The target was a multi-ubiquitin domain-containing protein.

Target sequence: MTEKHEHEHEHEHEHEHEHGKKLNHFFVDAKKYETAQTALTGAEIKAIAGVAANYQLFLEEEGDNPDKAIGDGEAVNLAERVKHFFAVPPATFGA

Starting nanobody, numbered sequentially along the chain: DVQLVESGGGLVQPGGSLRLSCAASGYTISIYAMGWFRQAPGKEREFIGSIQWLDDTTFYAVSEKGRFTISRDNSKNTLYLQMNSLRPEDTAVYYCAAKVAVKGGKSSDYWGQGTLVTVSS

Folding the sequences together gives this model.
């Protein structure tokens, strides 16, 4: 019996279902996180991932498109597809 | 890719003021910080200040002590440098720079071609 506390993380599906509850997952710096929310703001994503508030969050875009900067108040849909984020420290110039 | 074009340079008398502009074009959605630099003849390029896109936090080099102000216009992707109380030692080519996200948490720096500011009587 699969334990109720553990989902089958080996599934490559974008969503995991558990008895009438839909979980969405996303990645920040290659680590997996889950939420029952269909959307989270950039600030909320950073908070879940334990990232400092002054870090810049980026969403990986499709194909060869550059990553998209995500604002702290910008909502990101997490139910459509699995999304991958990167968090980088504030930019420094002249270092 | 991103292109940066500075404008607003020219000849100005000591004590005068000048506002430089830097227009960003191309894939500007990935810009997350911009800054101003200058290079006087025979000197190394000098950092003036920068602004973060996330929260508009500005940072200035100590040497610019209240004479220069960085601002931006989000609707036009334009960075500004307001320079007041100009001195002959402010004569330099002024450069705009941007930090731009590329892929995988990596970034690239983009530079404009520069605009000349001459402060002379």
């Amino acid at each position: 019996m699969t334990e109720k506390h553990e989902h089958e993380h080996e599934h490559e599906h974008e969503h995991e279902h558990e008895h009438g509850k839909k979980l969405n997952h996303f990645f920040v710096d290659a680590k997996k996180y889950e939420t029952a929310q269909t959307a989270l703001t950039g600030a909320e994503i950073k908070a879940i991932a334990g990232v400092a508030a002054n870090y810049q969050l980026f969403l990986e875009e499709e194909g060869d498109n550059p990553d998209k900067a995500i604002g702290d108040g910008e909502a990101v849909n997490l139910a459509e597809r699995v999304k991958h984020f990167f968090a980088v420290p504030p930019a420094t110039f002249g270092a | 890719d991103v292109q940066l074009v500075e404008s607003g340079g020219g000849l100005v008398q000591p004590g005068g003021s000048l506002r430089l502009s830097c227009a960003a074009s191309g894939y500007t959605i990935s810009i997350y910080a911009m800054g101003w630099f200058r290079q006087a003849p025979g000197k190394e390029r000098e950092f003036i200040g920068s602004i973060q896109w996330l929260d508009d936090t500005t940072f200035y080099a100590v040497s610019e002590k209240g004479r220069f102000t960085i601002s931006r216009d989000n609707s036009k992707n334009t960075l500004y440098l307001q320079m007041n109380s100009l001195r002959p030692e402010d004569t330099a080519v002024y450069y705009c720079a941007a930090k731009v996200a590329v892929k995988g948490g990596k970034s690239s720096d983009y530079w404009g071609q520069g605009t000349l500011v001459t402060v002379s009587s």

Every structure described here, and every gain, loss or lack of change, was computed rather than measured.

## G104V

The first variant put valine in place of G104 in the binder's CDR3, a glycine whose backbone hydrogen-bonded to target D67. Compared with the starting design, which served as the initial reference, the edit was predicted to be strongly deleterious.

The model could no longer place the binder with confidence. Glycine allows tight turns and a close approach, so a branched side chain may have distorted the turn that faced D67.

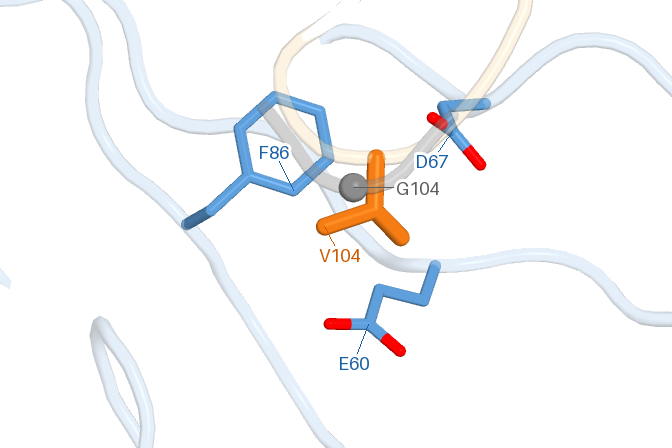
G104V is shown with target E60, D67 and F86, with the old side chain in gray, the new one in orange and target residues in blue. In every panel, a dashed line is a polar contact in that particular model; the text counts only contacts that most of the models share.

## G105D

The neighbouring CDR3 glycine, G105, also hydrogen-bonded to target D67 through its backbone. Changing it to aspartate brought a large predicted loss.

No reliable complex emerged. A carboxylate here could have repelled D67, although simply adding a side chain to this turn may have been enough.

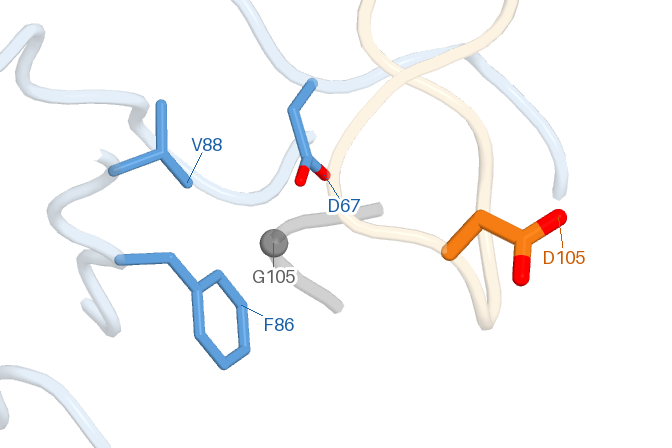
G105D is laid onto the reference pose, beside target D67, F86 and V88.

## Y27F

Y27 in CDR1 rested against target P66, and Y27F removed only its hydroxyl. The edit was predicted to be neutral, and the starting design remained the reference.

F27 had no consistent contact with the target. Since that cost nothing evident, the contact with P66 probably contributed little.

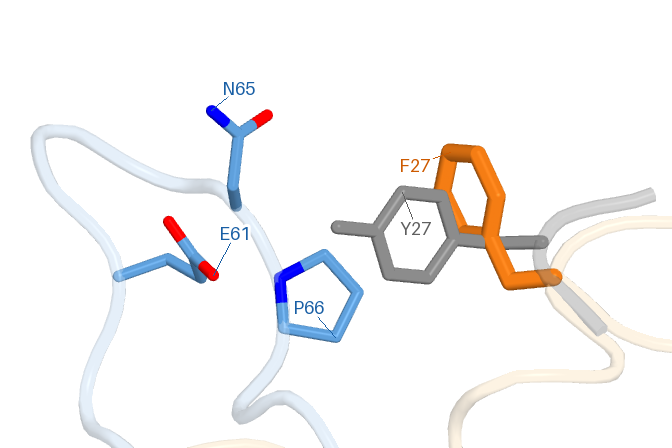
Y27F is shown near target E61, N65 and P66.

## I29S/K99M

This variant edited two loops at once. I29 in CDR1 lay against target K68, while K99 in CDR3 packed against target A91 and F93 and hydrogen-bonded to the backbone of T92. The pair was predicted to be beneficial, and both edits were carried forward in a new reference.

S29 traded the K68 contact for a backbone-to-backbone hydrogen bond with target A69. M99 lost the bond to T92 but still touched A91 and F93. The smaller serine may have let the two backbones meet, and methionine may have suited nonpolar neighbours better than a charged lysine did. Neither edit was tried alone, so the credit could not be divided.

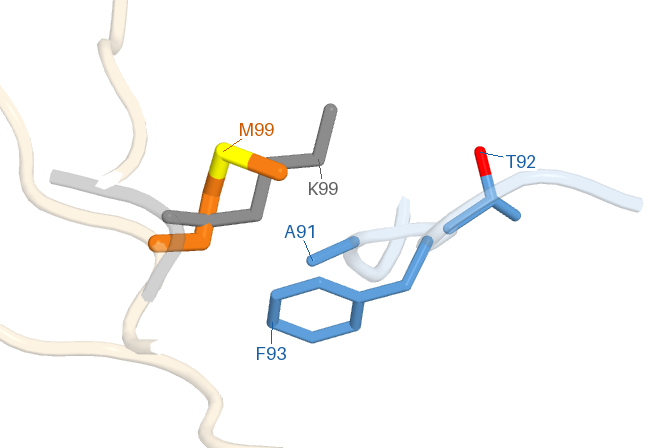
K99M is shown with target A91, T92 and F93.

## S30G/G105A

Both edited residues engaged target D67: S30 in CDR1 hydrogen-bonded to its backbone, and G105 in CDR3 bonded to it through the glycine's own backbone. By the model, S30G/G105A was much less likely to bind than the reference.

Its position on the target was uncertain. Removing the serine hydroxyl and crowding the CDR3 turn with a methyl group were both plausible causes. The second would agree with G105D, but this variant did not separate them.

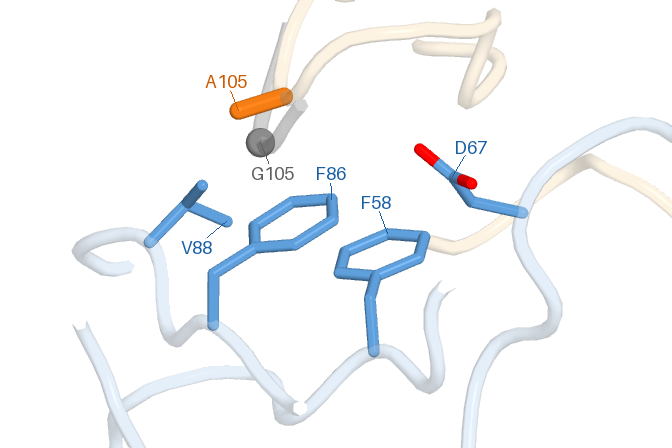
G105A is shown among target F58, D67, F86 and V88.

## Q52I

Q52 in CDR2 touched target P90 and hydrogen-bonded to the backbone of A91. Replacing it with isoleucine was predicted to be very harmful.

The model found no convincing arrangement of the two proteins. Isoleucine is shorter, branches near the backbone and has no polar tip, so it probably could not serve the exposed target backbone as the glutamine amide had.

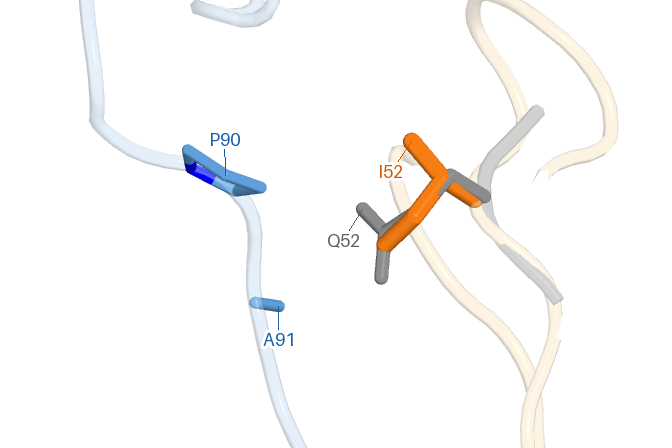
Q52I is shown beside target P90 and A91.

## L54F

L54 in CDR2 sat against target N54, G71 and D72. Enlarging it to phenylalanine produced a large predicted loss.

F54 contacted target N54, Y55 and Q56 and formed a backbone-to-backbone hydrogen bond with D72. Binder K103 also gained contact with target N65 and a salt bridge to D67. However, binder D55 now lay close to the like charge of target D72, binder G105 lost its bond to D67, and binder A97 lost contact with target F93. The ring probably shifted the binder, at a cost the added contacts did not repay.

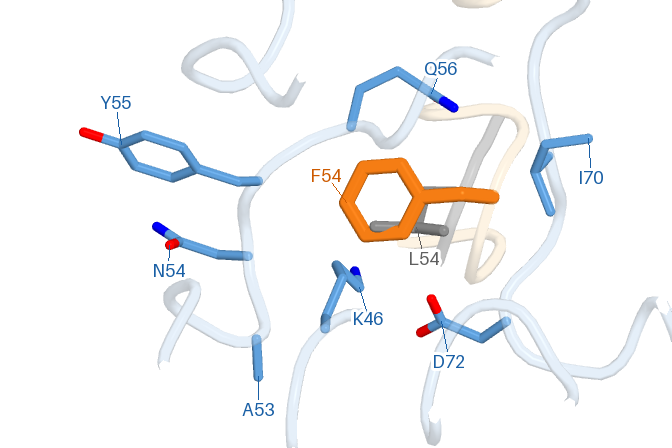
L54F is shown with target residues including N54, Y55, Q56 and D72.

## Y32M/L54H

Y32 in CDR1, which covered target Q56, F58 and A91, became methionine. L54, next to target N54, G71 and D72, became histidine. Together the edits were predicted to be strongly deleterious.

M32 kept F58 and A91 but not Q56. H54 touched target N54, Y55 and Q56 and hydrogen-bonded with N54 and D72, while binder K103 again formed a salt bridge to target D67. As with L54F, binder D55 approached target D72 and G105 lost its bond to D67. Binder A33 and A101 also lost their respective contacts with target F93 and D67. The repeated pattern suggested that a ring at binder position 54 was the problem, though Y32M could have contributed.

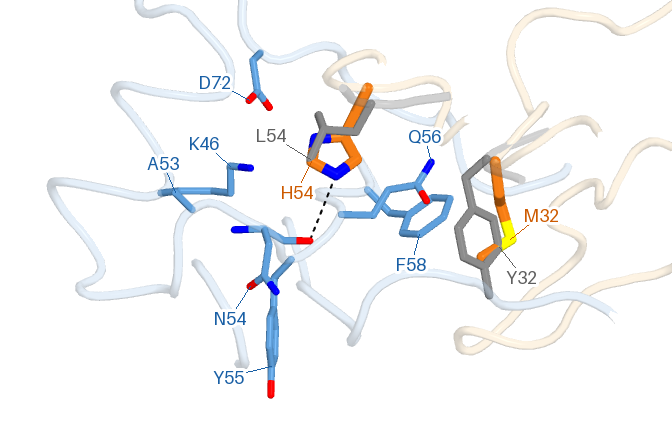
Y32M/L54H is shown with target residues including N54, Y55, Q56, F58 and D72.

## I31R

I31 in CDR1 only grazed target A69. With arginine there, the model judged the nanobody far less likely to bind.

The variant had no dependable pose, which so slight a contact did not explain. The isoleucine may have supported the shape of CDR1 from within.

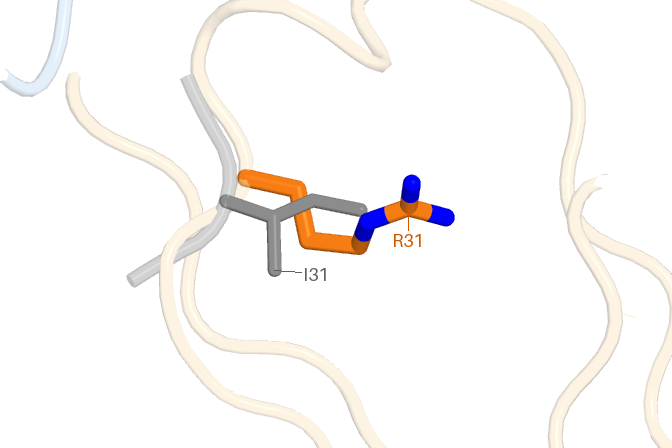
I31R is shown with no target residue close enough to be drawn.

## G35I

G35, at the end of CDR1, made only marginal contact with target F93. The change to isoleucine was a large predicted loss.

The model did not settle on a complex. In the reference, F93 sat among binder A33, F37, F47, S50, A97 and M99, and a bulky side chain at position 35 probably filled space that the ring needed.

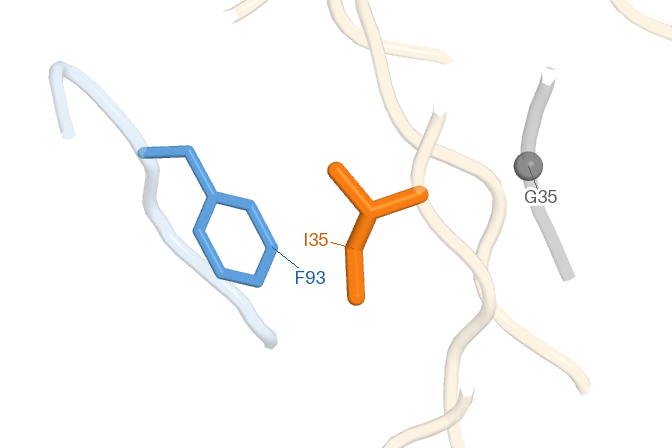
G35I is shown next to target F93.

## Q52Y

This variant placed tyrosine at Q52, the CDR2 residue that met target P90 and hydrogen-bonded to the A91 backbone. It was predicted to be highly deleterious.

No trustworthy contacts could be assigned. Tyrosine can stack on proline and donate a hydrogen bond, but its rigid ring puts the donor in a different place. With Q52I, this suggested that the site depended on glutamine's combination of reach, flexibility and polarity.

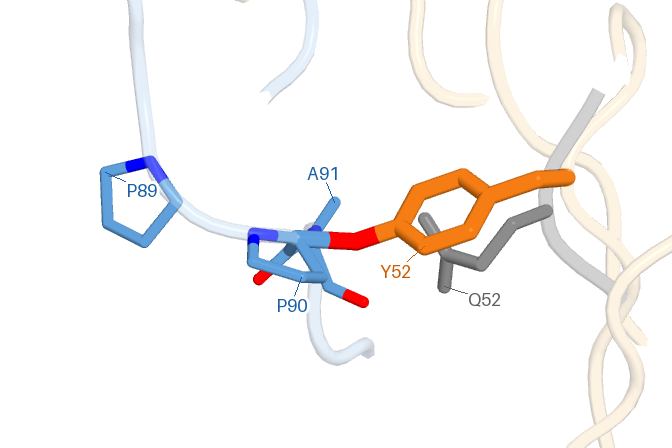
Q52Y is shown with target P89, P90 and A91.

## M99F/K103N

Two CDR3 residues changed together. M99 lay against target A91 and F93, while K103 touched target D64 and hydrogen-bonded to the backbones of E61, G63 and N65. The combination was predicted to be very harmful.

The binding mode was left unresolved. Asparagine lacks the length and positive charge that probably suited lysine to this acidic loop, and phenylalanine may have crowded F93. Either edit, or both, could have been responsible.

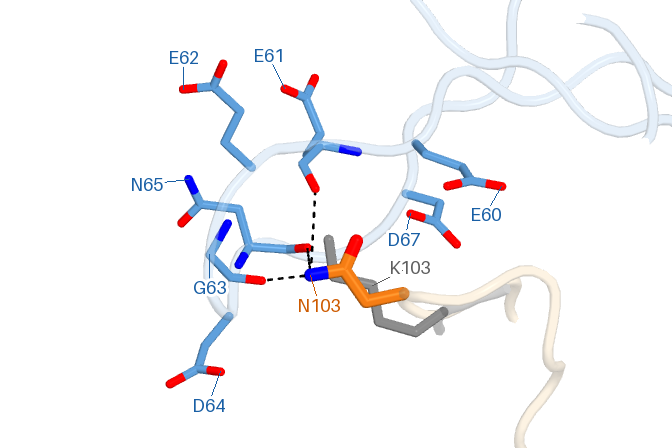
K103N is shown against the target loop from E60 to N65, along with D67.

## S107L

S107 in CDR3 had no persistent contact with the target. Leucine at this position was predicted to be helpful, and the variant became the reference, carrying I29S/K99M/S107L.

L107 reached F58 and V88, two hydrophobic residues on the target's strands. Covering them with a nonpolar side chain was the likely source of the gain. Elsewhere, binder Y32 gained a hydrogen bond to the target A91 backbone, L54 reached target A69, and M99 reached target T92. Binder A33 and F47 lost contact with target F93, as did Q52 with target P90.

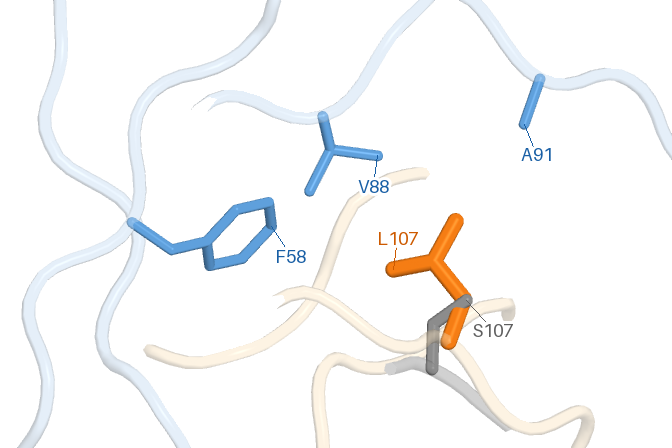
S107L is shown with target F58, V88 and A91.

## S50R

S50 in CDR2, one of the small residues touching target F93, became arginine. By the model, binding was much less likely than for the new reference.

R50 lay along target A91, T92 and F93 and hydrogen-bonded to the backbones of A91 and F93. Binder Y32 added contacts with target V88 and P89. In exchange, binder A97 lost target F93, M99 lost target A91 and L54 lost target A69. A large charged group beside the F93 pocket probably cost more in lost hydration and disturbed packing than its hydrogen bonds returned.

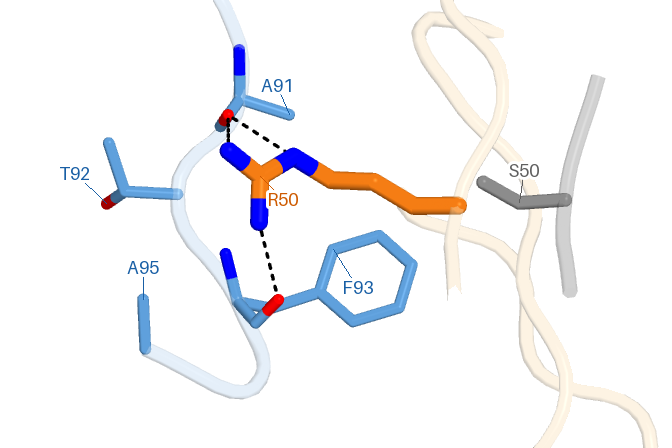
S50R is shown alongside target A91, T92, F93 and A95.

## S30Q

S30 in CDR1, hydrogen-bonded to the backbone of target D67, was lengthened to glutamine. A large predicted loss followed.

The model gave no reliable placement for the binder. Glutamine can also form hydrogen bonds, so polarity alone was apparently insufficient. The gap between the two backbones may have suited only a short side chain.

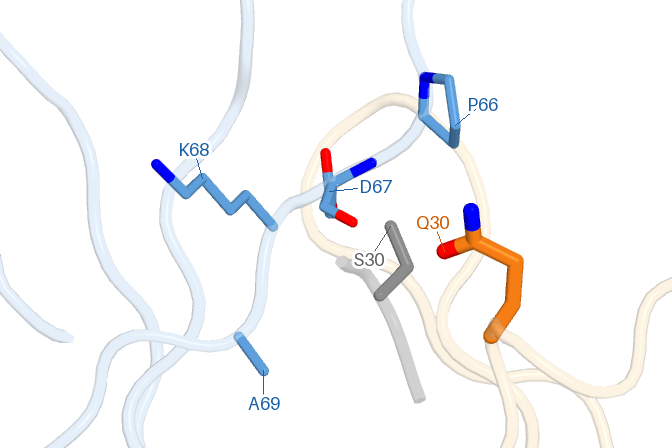
S30Q is shown near target P66, D67, K68 and A69.

## A101R

A101 in CDR3 was tucked against target F58 and D67. Arginine in its place was predicted to be severely deleterious.

The complex could not be modelled with confidence. Although arginine can pair with aspartate, it probably had too little room here and disrupted the stretch of CDR3 that held D67.

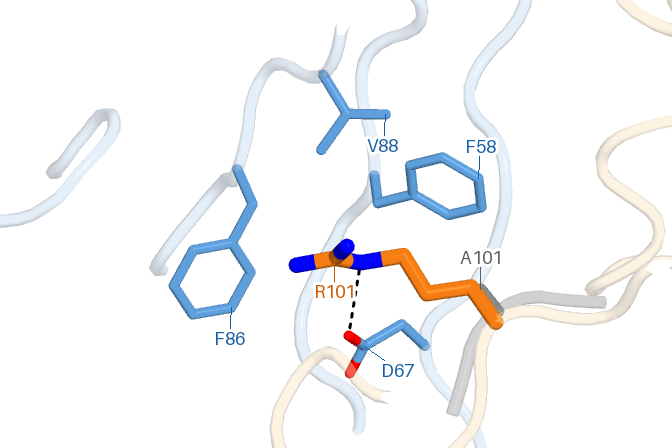
A101R is shown among target F58, D67, F86 and V88.

## Y32A

Y32 in CDR1 contacted target Q56, F58 and A91 and, in this reference, hydrogen-bonded to the A91 backbone. Trimming it to alanine was predicted to be beneficial, and the edit was kept.

A32 touched only F58. Binder Q52 regained its contact with target P90 and its hydrogen bond to the A91 backbone, L54 exchanged target A69 for N54, and M99 lost target T92. The tyrosine may have competed with Q52 for the same stretch of target, so that removing the ring let CDR2 settle against it.

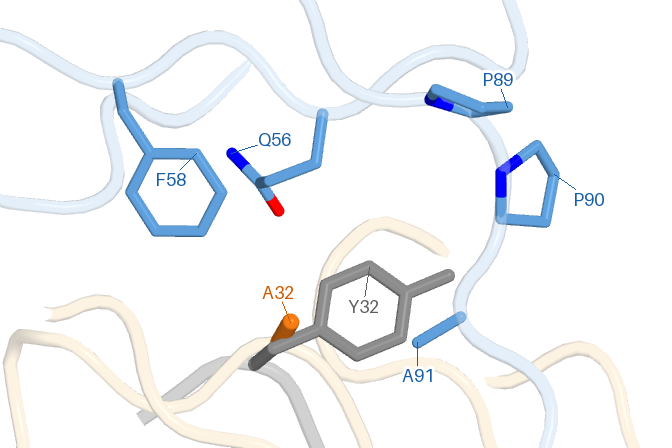
Y32A is shown with target Q56, F58, P89, P90 and A91.

## The resulting design

The best design overall carried I29S/Y32A/K99M/S107L. By the model, it was far more likely to bind than the starting nanobody, and its interface was predicted with confidence.

Final sequence: DVQLVESGGGLVQPGGSLRLSCAASGYTSSIAAMGWFRQAPGKEREFIGSIQWLDDTTFYAVSEKGRFTISRDNSKNTLYLQMNSLRPEDTAVYYCAAMVAVKGGKLSDYWGQGTLVTVSS

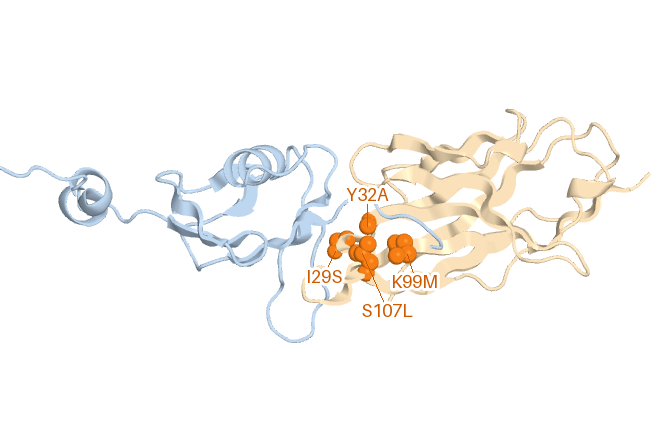
The whole final complex is shown with the target in pale blue, the binder in pale orange and the side chains that differ from the start as orange spheres.

## What the predictions favored

The predictions favored a binder that held three parts of the target. At the acidic loop from E61 to D67, binder K103 offered a long, positive side chain to the target backbone, while V102, G104 and G105 bonded to D67 through their own backbones. The preferred residues were glycine at 104 and 105, a small side chain at 101 and a short hydrogen-bonding one at 30.

Target F93 occupied a pocket formed by binder A33, F37, F47, S50, A97 and M99. The model favored keeping it open and uncharged, with glycine at 35 and serine at 50, and with glutamine at 52 to reach the nearby target A91 backbone. Methionine at 99 was supported only jointly with serine at 29.

The hydrophobic patch at target F58 and V88 favored leucine at binder position 107 and, with that leucine present, alanine over tyrosine at 32.

The predictions argued against bulk in the CDR3 turn or the F93 pocket, arginine at binder positions 31, 50 or 101, and rings at 54, which came with binder D55 lying close to target D72. Extra contacts were a poor guide on their own: several variants added them and fared much worse, while one gained by giving up a large side chain.